# Shaping a minibinder against a SnoaL-like protein

The target was a SnoaL-like domain-containing protein from Mycobacteriaceae.

Target sequence: MNKNMHMVNTDPVAADAALAVWLEMWNTDNEIARRICSDDFRIHFLISDADGSNPGDDVLGAESFARFLDRYREQHPDVVFTEFTRAVDGAHGRILWNMQDGDVSAGGIDVFDFTVDGLIREVWSVNGTRAHVT

Starting binder sequence: PSEEEKERDLAELMKDAEEIFAEHKQNLDEVKRELSKEEAKPVREKLYDELMERLMKKVDEFAKRHGLSEKEVRQLVKRMYFEFHGGIFFNPR

Co-folded model of the target and the binder:
């Protein structure tokens, strides 16, 4: 195998399967993180919190992310994320998602890098202030 | 209070909240420009406390006038943060 050609293209079925449960993980079941996220998993939120902190910066690996999700759900017990669209292309993927929390709605975009085995290794997340519409 | 009064009072509250968040953003931007990360942290924490104090004074007055529950108050504050900070809280205080 050429050094840089080896498995650059993640198995698209495995990667899509991981994305298929990504929002379920956020909504209800942080144990999914232990199944679909790599041991070196990182996540980047591109908006600072109101206190200037950068949520997610200290997350490293699936266990740390599962604990982050517990804290998130504790603080946002009524949030529901739904998928608008998703796609996988090689070692990369993205989800357009919508969020509902009471009468608040919005849309966002998560972009993903995968391991060769189809685990999610790195995520960049950005939110807007309007839901995606057809 | 009538439903029309509630809607007018809510619009005024949202306008006030927008101004409070705009001032907060200016203060945070100034801190980022002028202080090191170590110097900035306690100042940012104080600015956040001041933001919440100013915001909650107005929210609590509205909530008392219109009989909002604690859940409704939390939801209203989340709406303000979302609309005027520009995003979804991932690690709120």
């Amino acid at each position: 195998m050429n050094k840089n050609m080896h498995m650059v293209n993640t198995d698209p079925v495995a990667a899509d399967a991981a994305l298929a449960v990504w929002l379920e993980m956020w909504n209800t079941d942080n144990e999914i993180a232990r199944r679909i996220c790599s041991d070196d998993f990182r996540i980047h939120f591109l908006i600072s919190d109101a206190d200037g902190s950068n949520p997610g910066d200290d997350v490293l690996g699936a266990e740390s992310f599962a604990r982050f999700l517990d804290r998130y759900r504790e603080q946002h017990p009524d949030v529901v994320f739904t998928e608008f669209t998703r796609a996988v292309d090689g070692a990369h993927g993205r989800i357009l998602w919508n969020m509902q929390d009471g009468d608040v709605s919005a849309g966002g975009i998560d972009v993903f890098d995968f391991t060769v085995d189809g685990l999610i290794r790195e995520v960049w997340s950005v939110n807007g202030t309007r839901a995606h519409v057809t | 209070p009538s439903e029309e009064e509630k809607e007018r009072d809510l619009a005024e509250l949202m306008k006030d909240a927008e101004e409070i968040f705009a001032e907060h953003k200016q203060n945070l931007d100034e801190v980022k420009r002028e202080l090191s990360k170590e110097e900035a942290k306690p100042v940012r924490e104080k600015l956040y406390d001041e933001l919440m104090e100013r915001l909650m004074k107005k929210v609590d007055e509205f909530a008392k006038r219109h009989g909002l529950s604690e859940k409704e108050v939390r939801q209203l504050v989340k709406r303000m943060y979302f609309e005027f900070h520009g995003g979804i809280f991932f690690n709120p205080r």

Every structure here was computed, and every effect on binding was judged from the predicted interface rather than measured.

## The third helix and the tail

Step 1 made the substitution K78G in the binder's third helix, and predicted binding was greatly reduced. Lys78 had formed a salt bridge with target Asp101 and hydrogen bonds with target His76 and the backbone of target Gln75. The variant could not be placed confidently on the target, plausibly because glycine offers none of these interactions and also destabilizes helices. The starting design remained the reference, the best design so far.

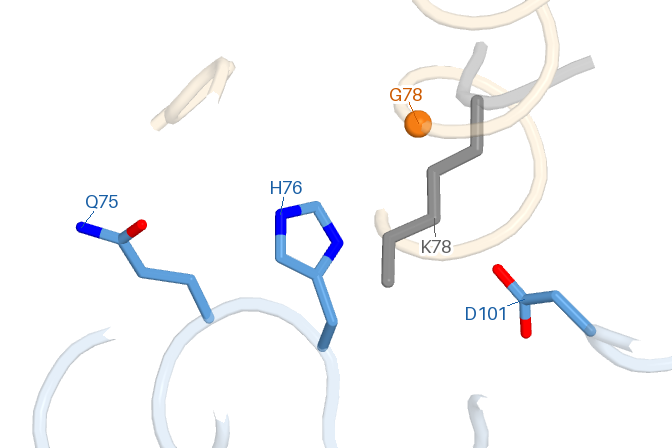
K78G beside target Gln75, His76 and Asp101, with the old side chain in gray, the new residue in orange and the target in blue. Each close-up shows one of several predicted models, with close polar atoms joined by dashes; a bond that most other predictions lack is treated as absent in the text.

Step 2 combined K71R, Q75H and R79F in the third helix with P92H in the tail, the loop that follows it. The variant ranked far lower. In the reference, binder Lys71 paired with target Asp78, binder Gln75 bonded to the backbone of target Asp101, and binder Arg79 lay against target Val104, while Pro92 only grazed the target. No reliable complex emerged, so no substitution could be singled out.

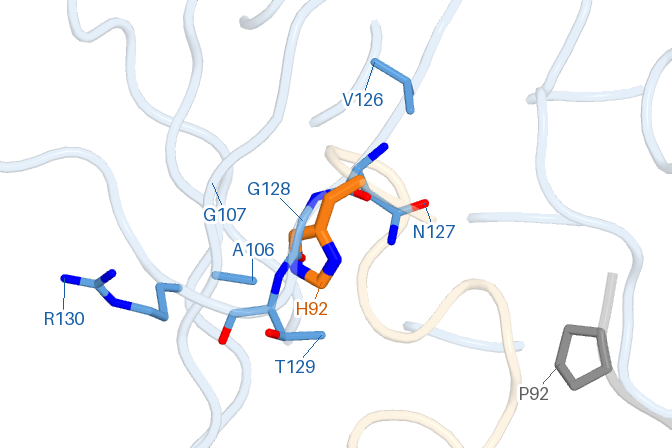
P92H overlaid on the reference pose, near target Ala106, Asn127 and Thr129.

Step 3, G86V at the start of the tail, was expected to give a much weaker binder. The backbone of Gly86 had hydrogen-bonded to target Asn127, and with valine the binding position became uncertain. A branched side chain may have crowded this spot or prevented a turn that glycine allows.

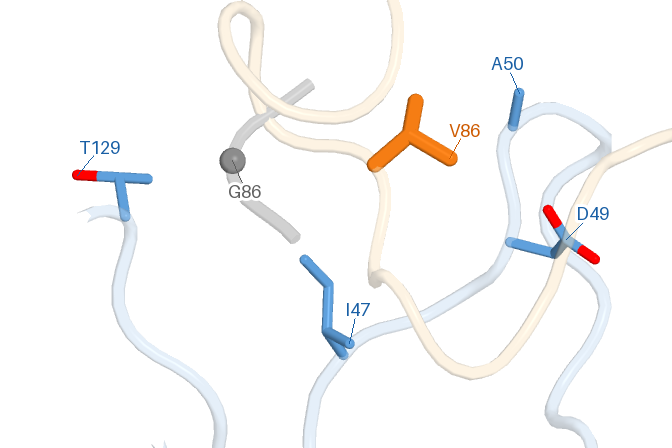
G86V overlaid on the reference pose, with target Ile47, Asp49, Ala50 and Thr129.

Step 4 introduced L51Y in the second helix and N91F and P92L in the tail, and predicted binding was greatly improved. Binder Phe91 kept the backbone hydrogen bond to target Asp49 and settled its ring against target Phe68, Arg71, Tyr72 and Gln75. The backbone of binder Leu92 gained a hydrogen bond to target Gln75, while binder position 51 still only brushed target Ala50.

Nearby, binder Phe89 gained packing against target Phe81 and Trp97, and the backbone of binder Ile88 bonded to target Tyr72. Better burial of the tail among aromatic residues was a likely explanation, though no substitution was tested alone. All three were carried forward as the new reference.

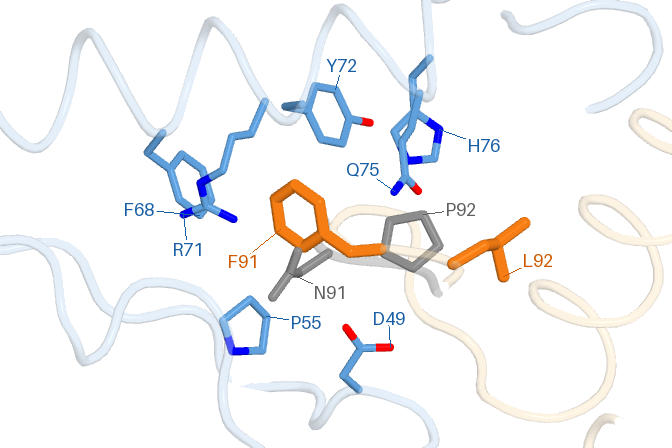
N91F and P92L among target Asp49, Phe68, Arg71, Tyr72 and Gln75.

Step 5, F90Y in the tail, was expected to help, and it became the reference. Either residue rested against target His76 and bonded to it through the backbone, so the local contacts did not explain the gain. Farther away, binder Gln75 and Arg79 picked up contacts with target Asp103, and binder Lys78 shifted its packing from target His76 to Asp101.

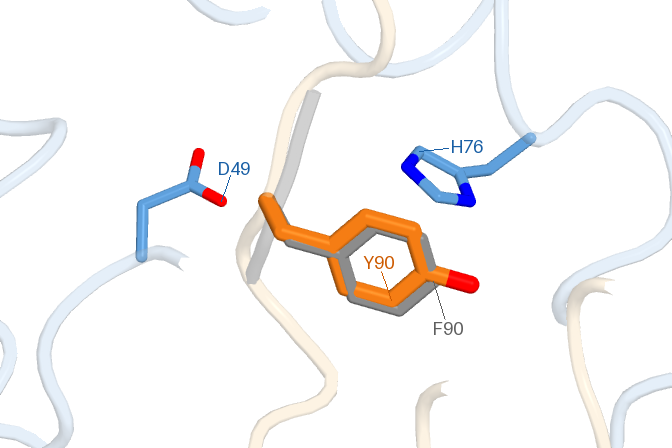
F90Y beside target Asp49 and His76.

## The helices and the rim of the site

Step 6 brought together A11R in the first helix, Q75R and Y81F in the third, and Y90F. It ranked lower. Binder position 11 had no stable contact in either form. Binder Arg75 added a salt bridge to target Asp101 but lacked glutamine's bond to target Asp103. Binder Phe81 still met target Ala50 but, without a hydroxyl, lost the hydrogen bonds to that residue's backbone and to target Asp49. These losses, or the undoing of step 5, may have contributed.

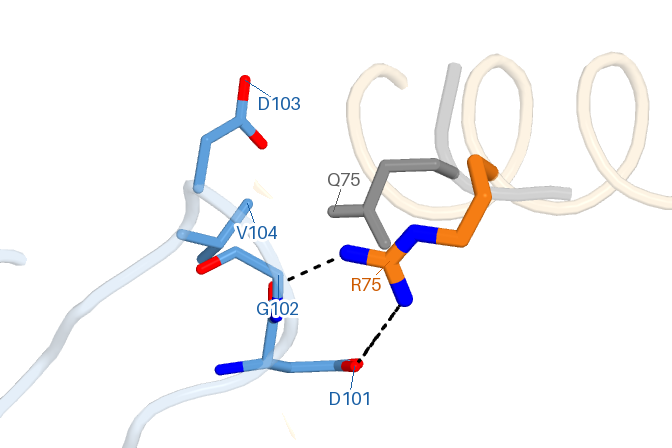
Q75R beside target Asp101, Gly102, Asp103 and Val104.

Step 7 made H24F in the first helix and K78I and F82Y in the third, and predicted binding fell sharply. Binder His24 had bonded to the backbone of target Ala50, and binder Phe82 had covered target Val104, Ala106 and Thr129. As in step 1, a variant without Lys78 had no dependable placement, which suggested that its charge mattered, although the other substitutions could also have been responsible.

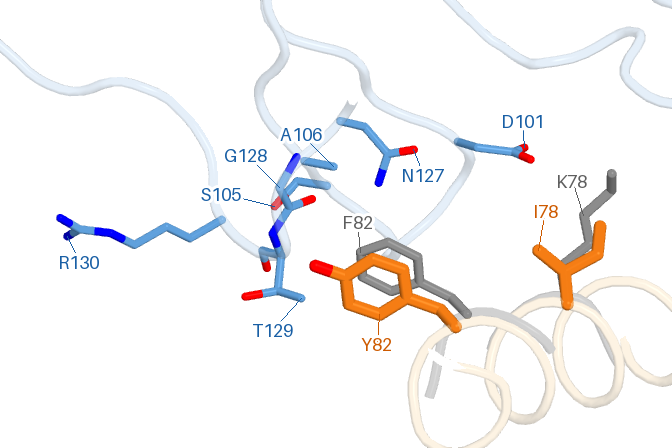
F82Y and K78I overlaid on the reference pose, near target Asp101, Ala106 and Thr129.

## The aromatic pocket and its neighbors

Step 8 joined Y48A in the second helix to F82Y, F89Y and F91W, a set expected to hurt badly. Binder Phe89 had occupied a pocket lined by target Trp26, Phe45, Tyr72, Phe81 and Trp97, whereas Tyr89 lay against target Pro55. Binder Trp91 left the target helix around Tyr72 for target Ala50, and binder Tyr82 moved toward target Met99 and Asp101. Binder Ala48 kept its predecessor's partners. The added hydroxyls or the larger ring may have been too much for a close fit.

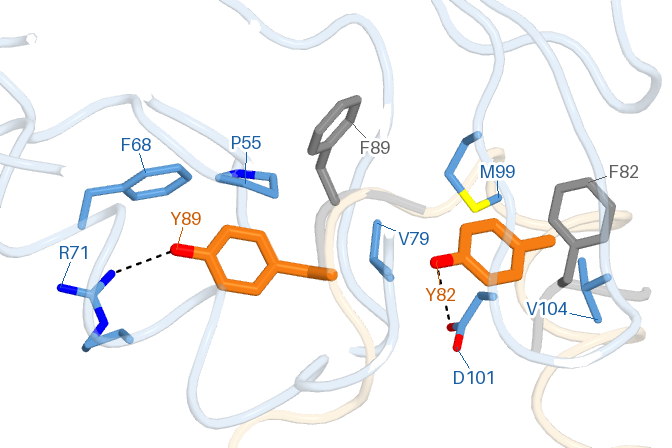
F89Y and F82Y with target Pro55, Phe68, Met99, Asp101 and Val104.

Step 9 tried Y90A alone, which ranked far lower. The backbone bond to target His76 survived, but the ring's packing against it disappeared, as did the helix contacts gained in step 5. Since both phenylalanine and tyrosine supplied that packing, an aromatic ring seemed to be the main requirement here.

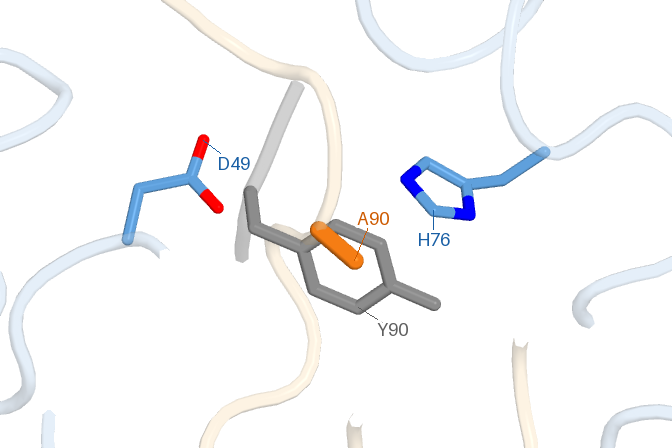
Y90A beside target Asp49 and His76.

With F82L, step 10 was expected to yield a much weaker binder. Leucine still reached target Ala106 and Thr129 but no longer Val104. Binder Lys78 also lost its bond to the backbone of target Gln75, and binder Arg79 left target Asp103. In this sequence background, the smaller side chain may have changed how the helix was seated.

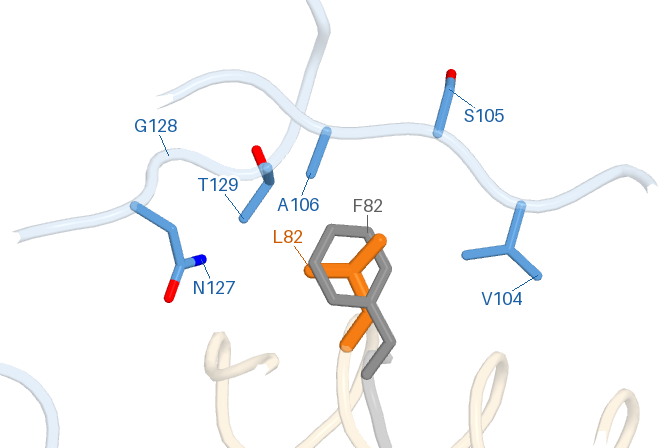
F82L with target Val104, Ala106 and Thr129.

Step 11 combined R44K in the second helix with Q75F, I88T and F89M, and predicted binding was greatly reduced. Binder Arg44 had bonded to the backbone of target Asp51, and binder Ile88 had nestled against target Phe81, Trp97, Met99 and Asn127, beside binder Phe89. The new complex was too uncertain to interpret. A small polar threonine and a flexible methionine might fill the pocket poorly, and phenylalanine could not replace the side-chain hydrogen bonding of binder Gln75.

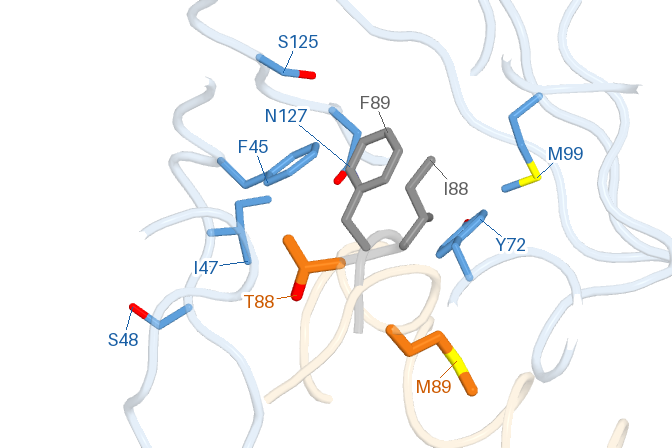
F89M and I88T overlaid on the reference pose, among target Phe45, Tyr72, Met99 and Asn127.

Step 12, with F82V, F91I and R93E, ranked far below the reference. Binder Ile91 kept its backbone bond to target Asp49 but lost the ring's packing along the target helix, and binder Val82 fell short of target Ala106. At the tail's tip, Glu93 gave up arginine's salt bridge to target Asp51. Both lost packing and reversed charge were plausible costs.

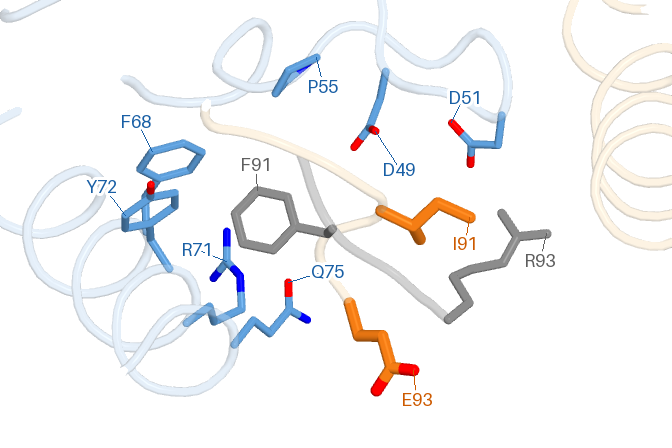
F91I and R93E with target Asp49, Asp51, Phe68 and Tyr72.

## The target loop around Ala50

Step 13 made R44Q, K78R, Y81H and F82Y, together expected to hurt substantially. Binder Gln44 and His81 lacked their predecessors' hydrogen bonds to the target loop from Asp49 to Asp51. Binder Arg78 preserved the salt bridge to target Asp101 but not the bond to target His76, and binder Tyr82 again moved toward target Met99. Keeping a positive charge at binder position 78 was not sufficient in this combination.

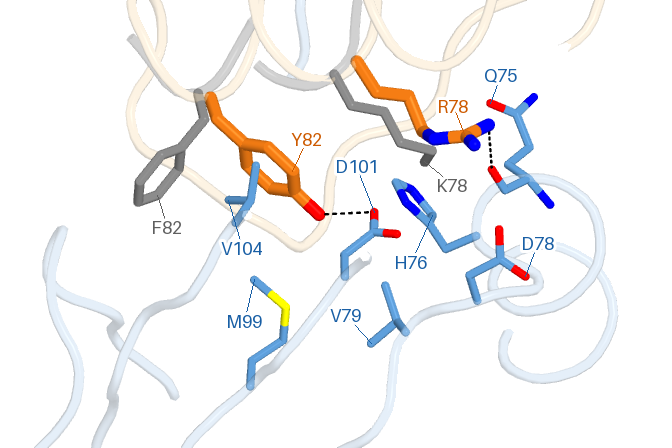
F82Y and K78R near target His76, Met99, Asp101 and Val104.

Step 14 placed H85D at the end of the third helix, and predicted binding dropped steeply. Histidine had rested on target Ala50, whereas aspartate only skimmed target Ile47 and Ser48. The helix also lost its contacts with target Asp103. A negative charge was probably unwelcome beside a target loop carrying Asp49 and Asp51.

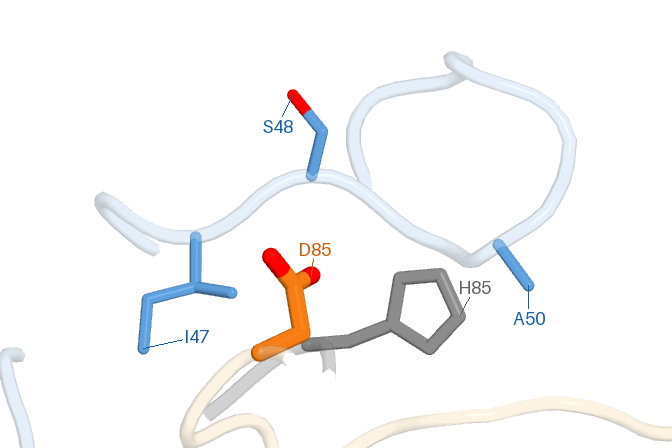
H85D beside target Ile47, Ser48 and Ala50.

Step 15 combined Y51L, Y81F, F82L and Y90F. The variant was expected to be a stronger binder and became the reference. Binder positions 51 and 90 returned to their starting residues without changing partners. Binder Phe81 lost tyrosine's hydrogen bonds, binder Leu82 lost target Val104, and binder Gln75 and Lys78 also gave up hydrogen bonds. In exchange, binder Arg74 met target Pro77 and formed a salt bridge with target Asp78, against which binder Lys71 now packed.

F82L alone had ranked far lower, and Y81F and Y90F had belonged to a lower-ranked set. Together, the substitutions may have let the helix settle differently, but the contacts did not reveal which made that possible.

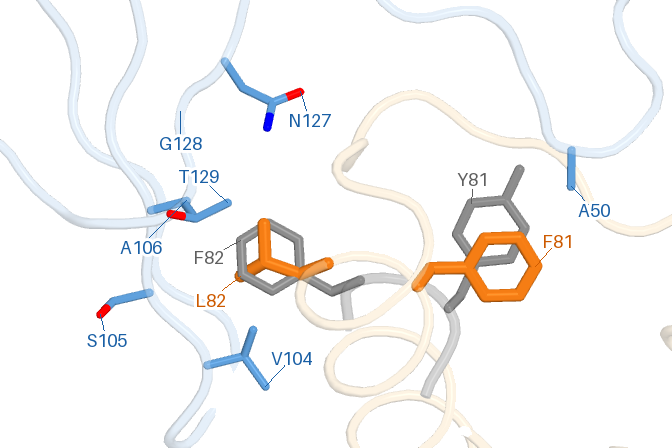
F82L and Y81F with target Ala50, Val104, Ala106 and Thr129.

Step 16 tested H24F alone, and it ranked lower. Phenylalanine touched target Ala50 but could not reproduce histidine's hydrogen bond to its backbone, and binder Arg44 lost its packing against target Asp51. The polar bond appeared to be worth more than the nonpolar contact replacing it.

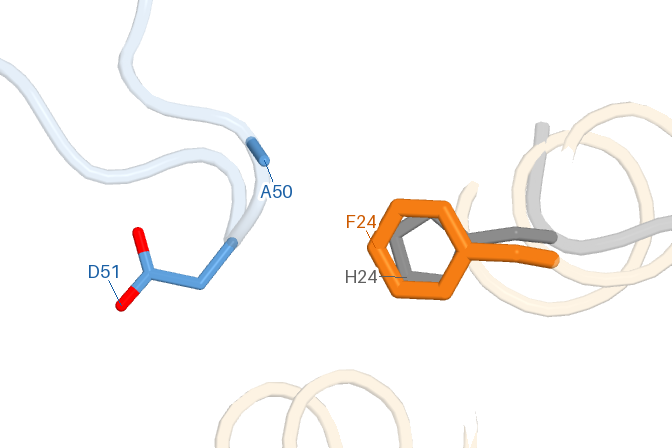
H24F beside target Ala50 and Asp51.

Step 17 made R44L, K71I and L92M, and predicted binding was greatly reduced. Binder Leu44 lost the bond to the backbone of target Asp51, binder Ile71 lost touch with target Asp78, and binder Met92 lacked the backbone bond to target Gln75. Binder Phe89 and Phe91 also shed some packing. Replacing basic residues beside acidic loops probably contributed, though the tail substitution could not be excluded.

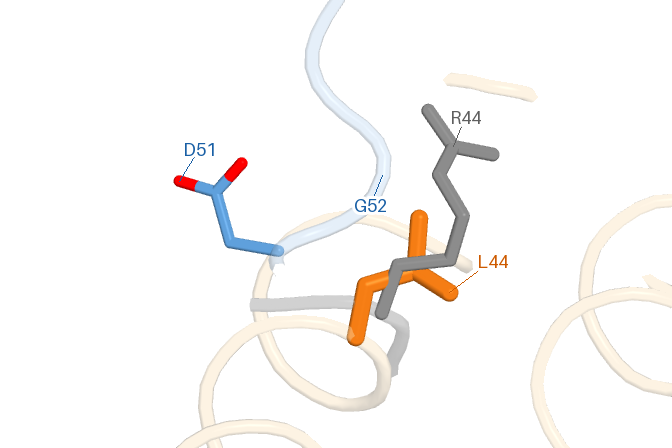
R44L beside target Asp51 and Gly52.

## The whole interface

The best design came from step 15. It differed from the start by Y81F, F82L, N91F and P92L, ranked far higher, and had a confidently predicted interface.

Final binder sequence: PSEEEKERDLAELMKDAEEIFAEHKQNLDEVKRELSKEEAKPVREKLYDELMERLMKKVDEFAKRHGLSEKEVRQLVKRMFLEFHGGIFFFLR

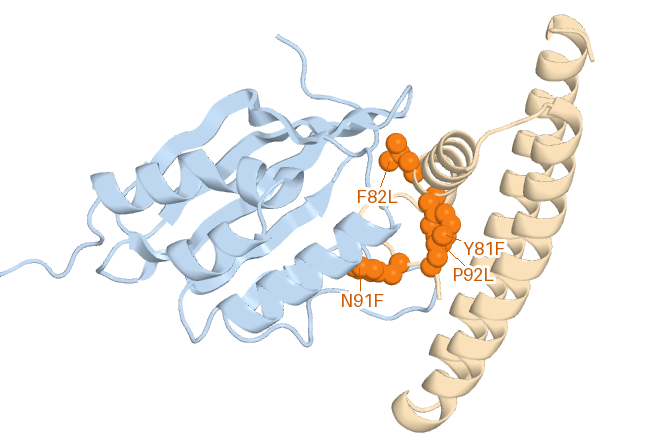
The final complex, with the target in pale blue, the binder in pale orange and side chains that differ from the start as orange spheres.

The predictions favored a hydrophobic tail fitted among the target's aromatic residues: Ile88 against target Trp97 and Met99, Phe89 in the pocket, an aromatic ring at position 90 against target His76, and Phe91 along the target helix bearing Phe68 and Tyr72. Binder Gly86 and Leu92 flanked this segment with backbone hydrogen bonds.

Around the pocket, they favored hydrogen-bonding and basic side chains facing the target's acidic rim. Binder His24, Arg44 and His85 held the target loop around Ala50, binder Lys78 linked target His76 and Asp101, and binder Lys71 and Arg74 faced target Asp78. Binder positions 81 and 82 suited large hydrophobic residues, with the phenylalanine and leucine pair favored only as part of a combined change.

The clearest things to avoid in the binder were glycine at 78, aspartate at 85, valine at 86, alanine at 90 and phenylalanine at 24. With less certainty, because they arose only in combinations, the predictions also disfavored tyrosine at 82 and replacements for Arg44, Ile88, Phe89 or Phe91.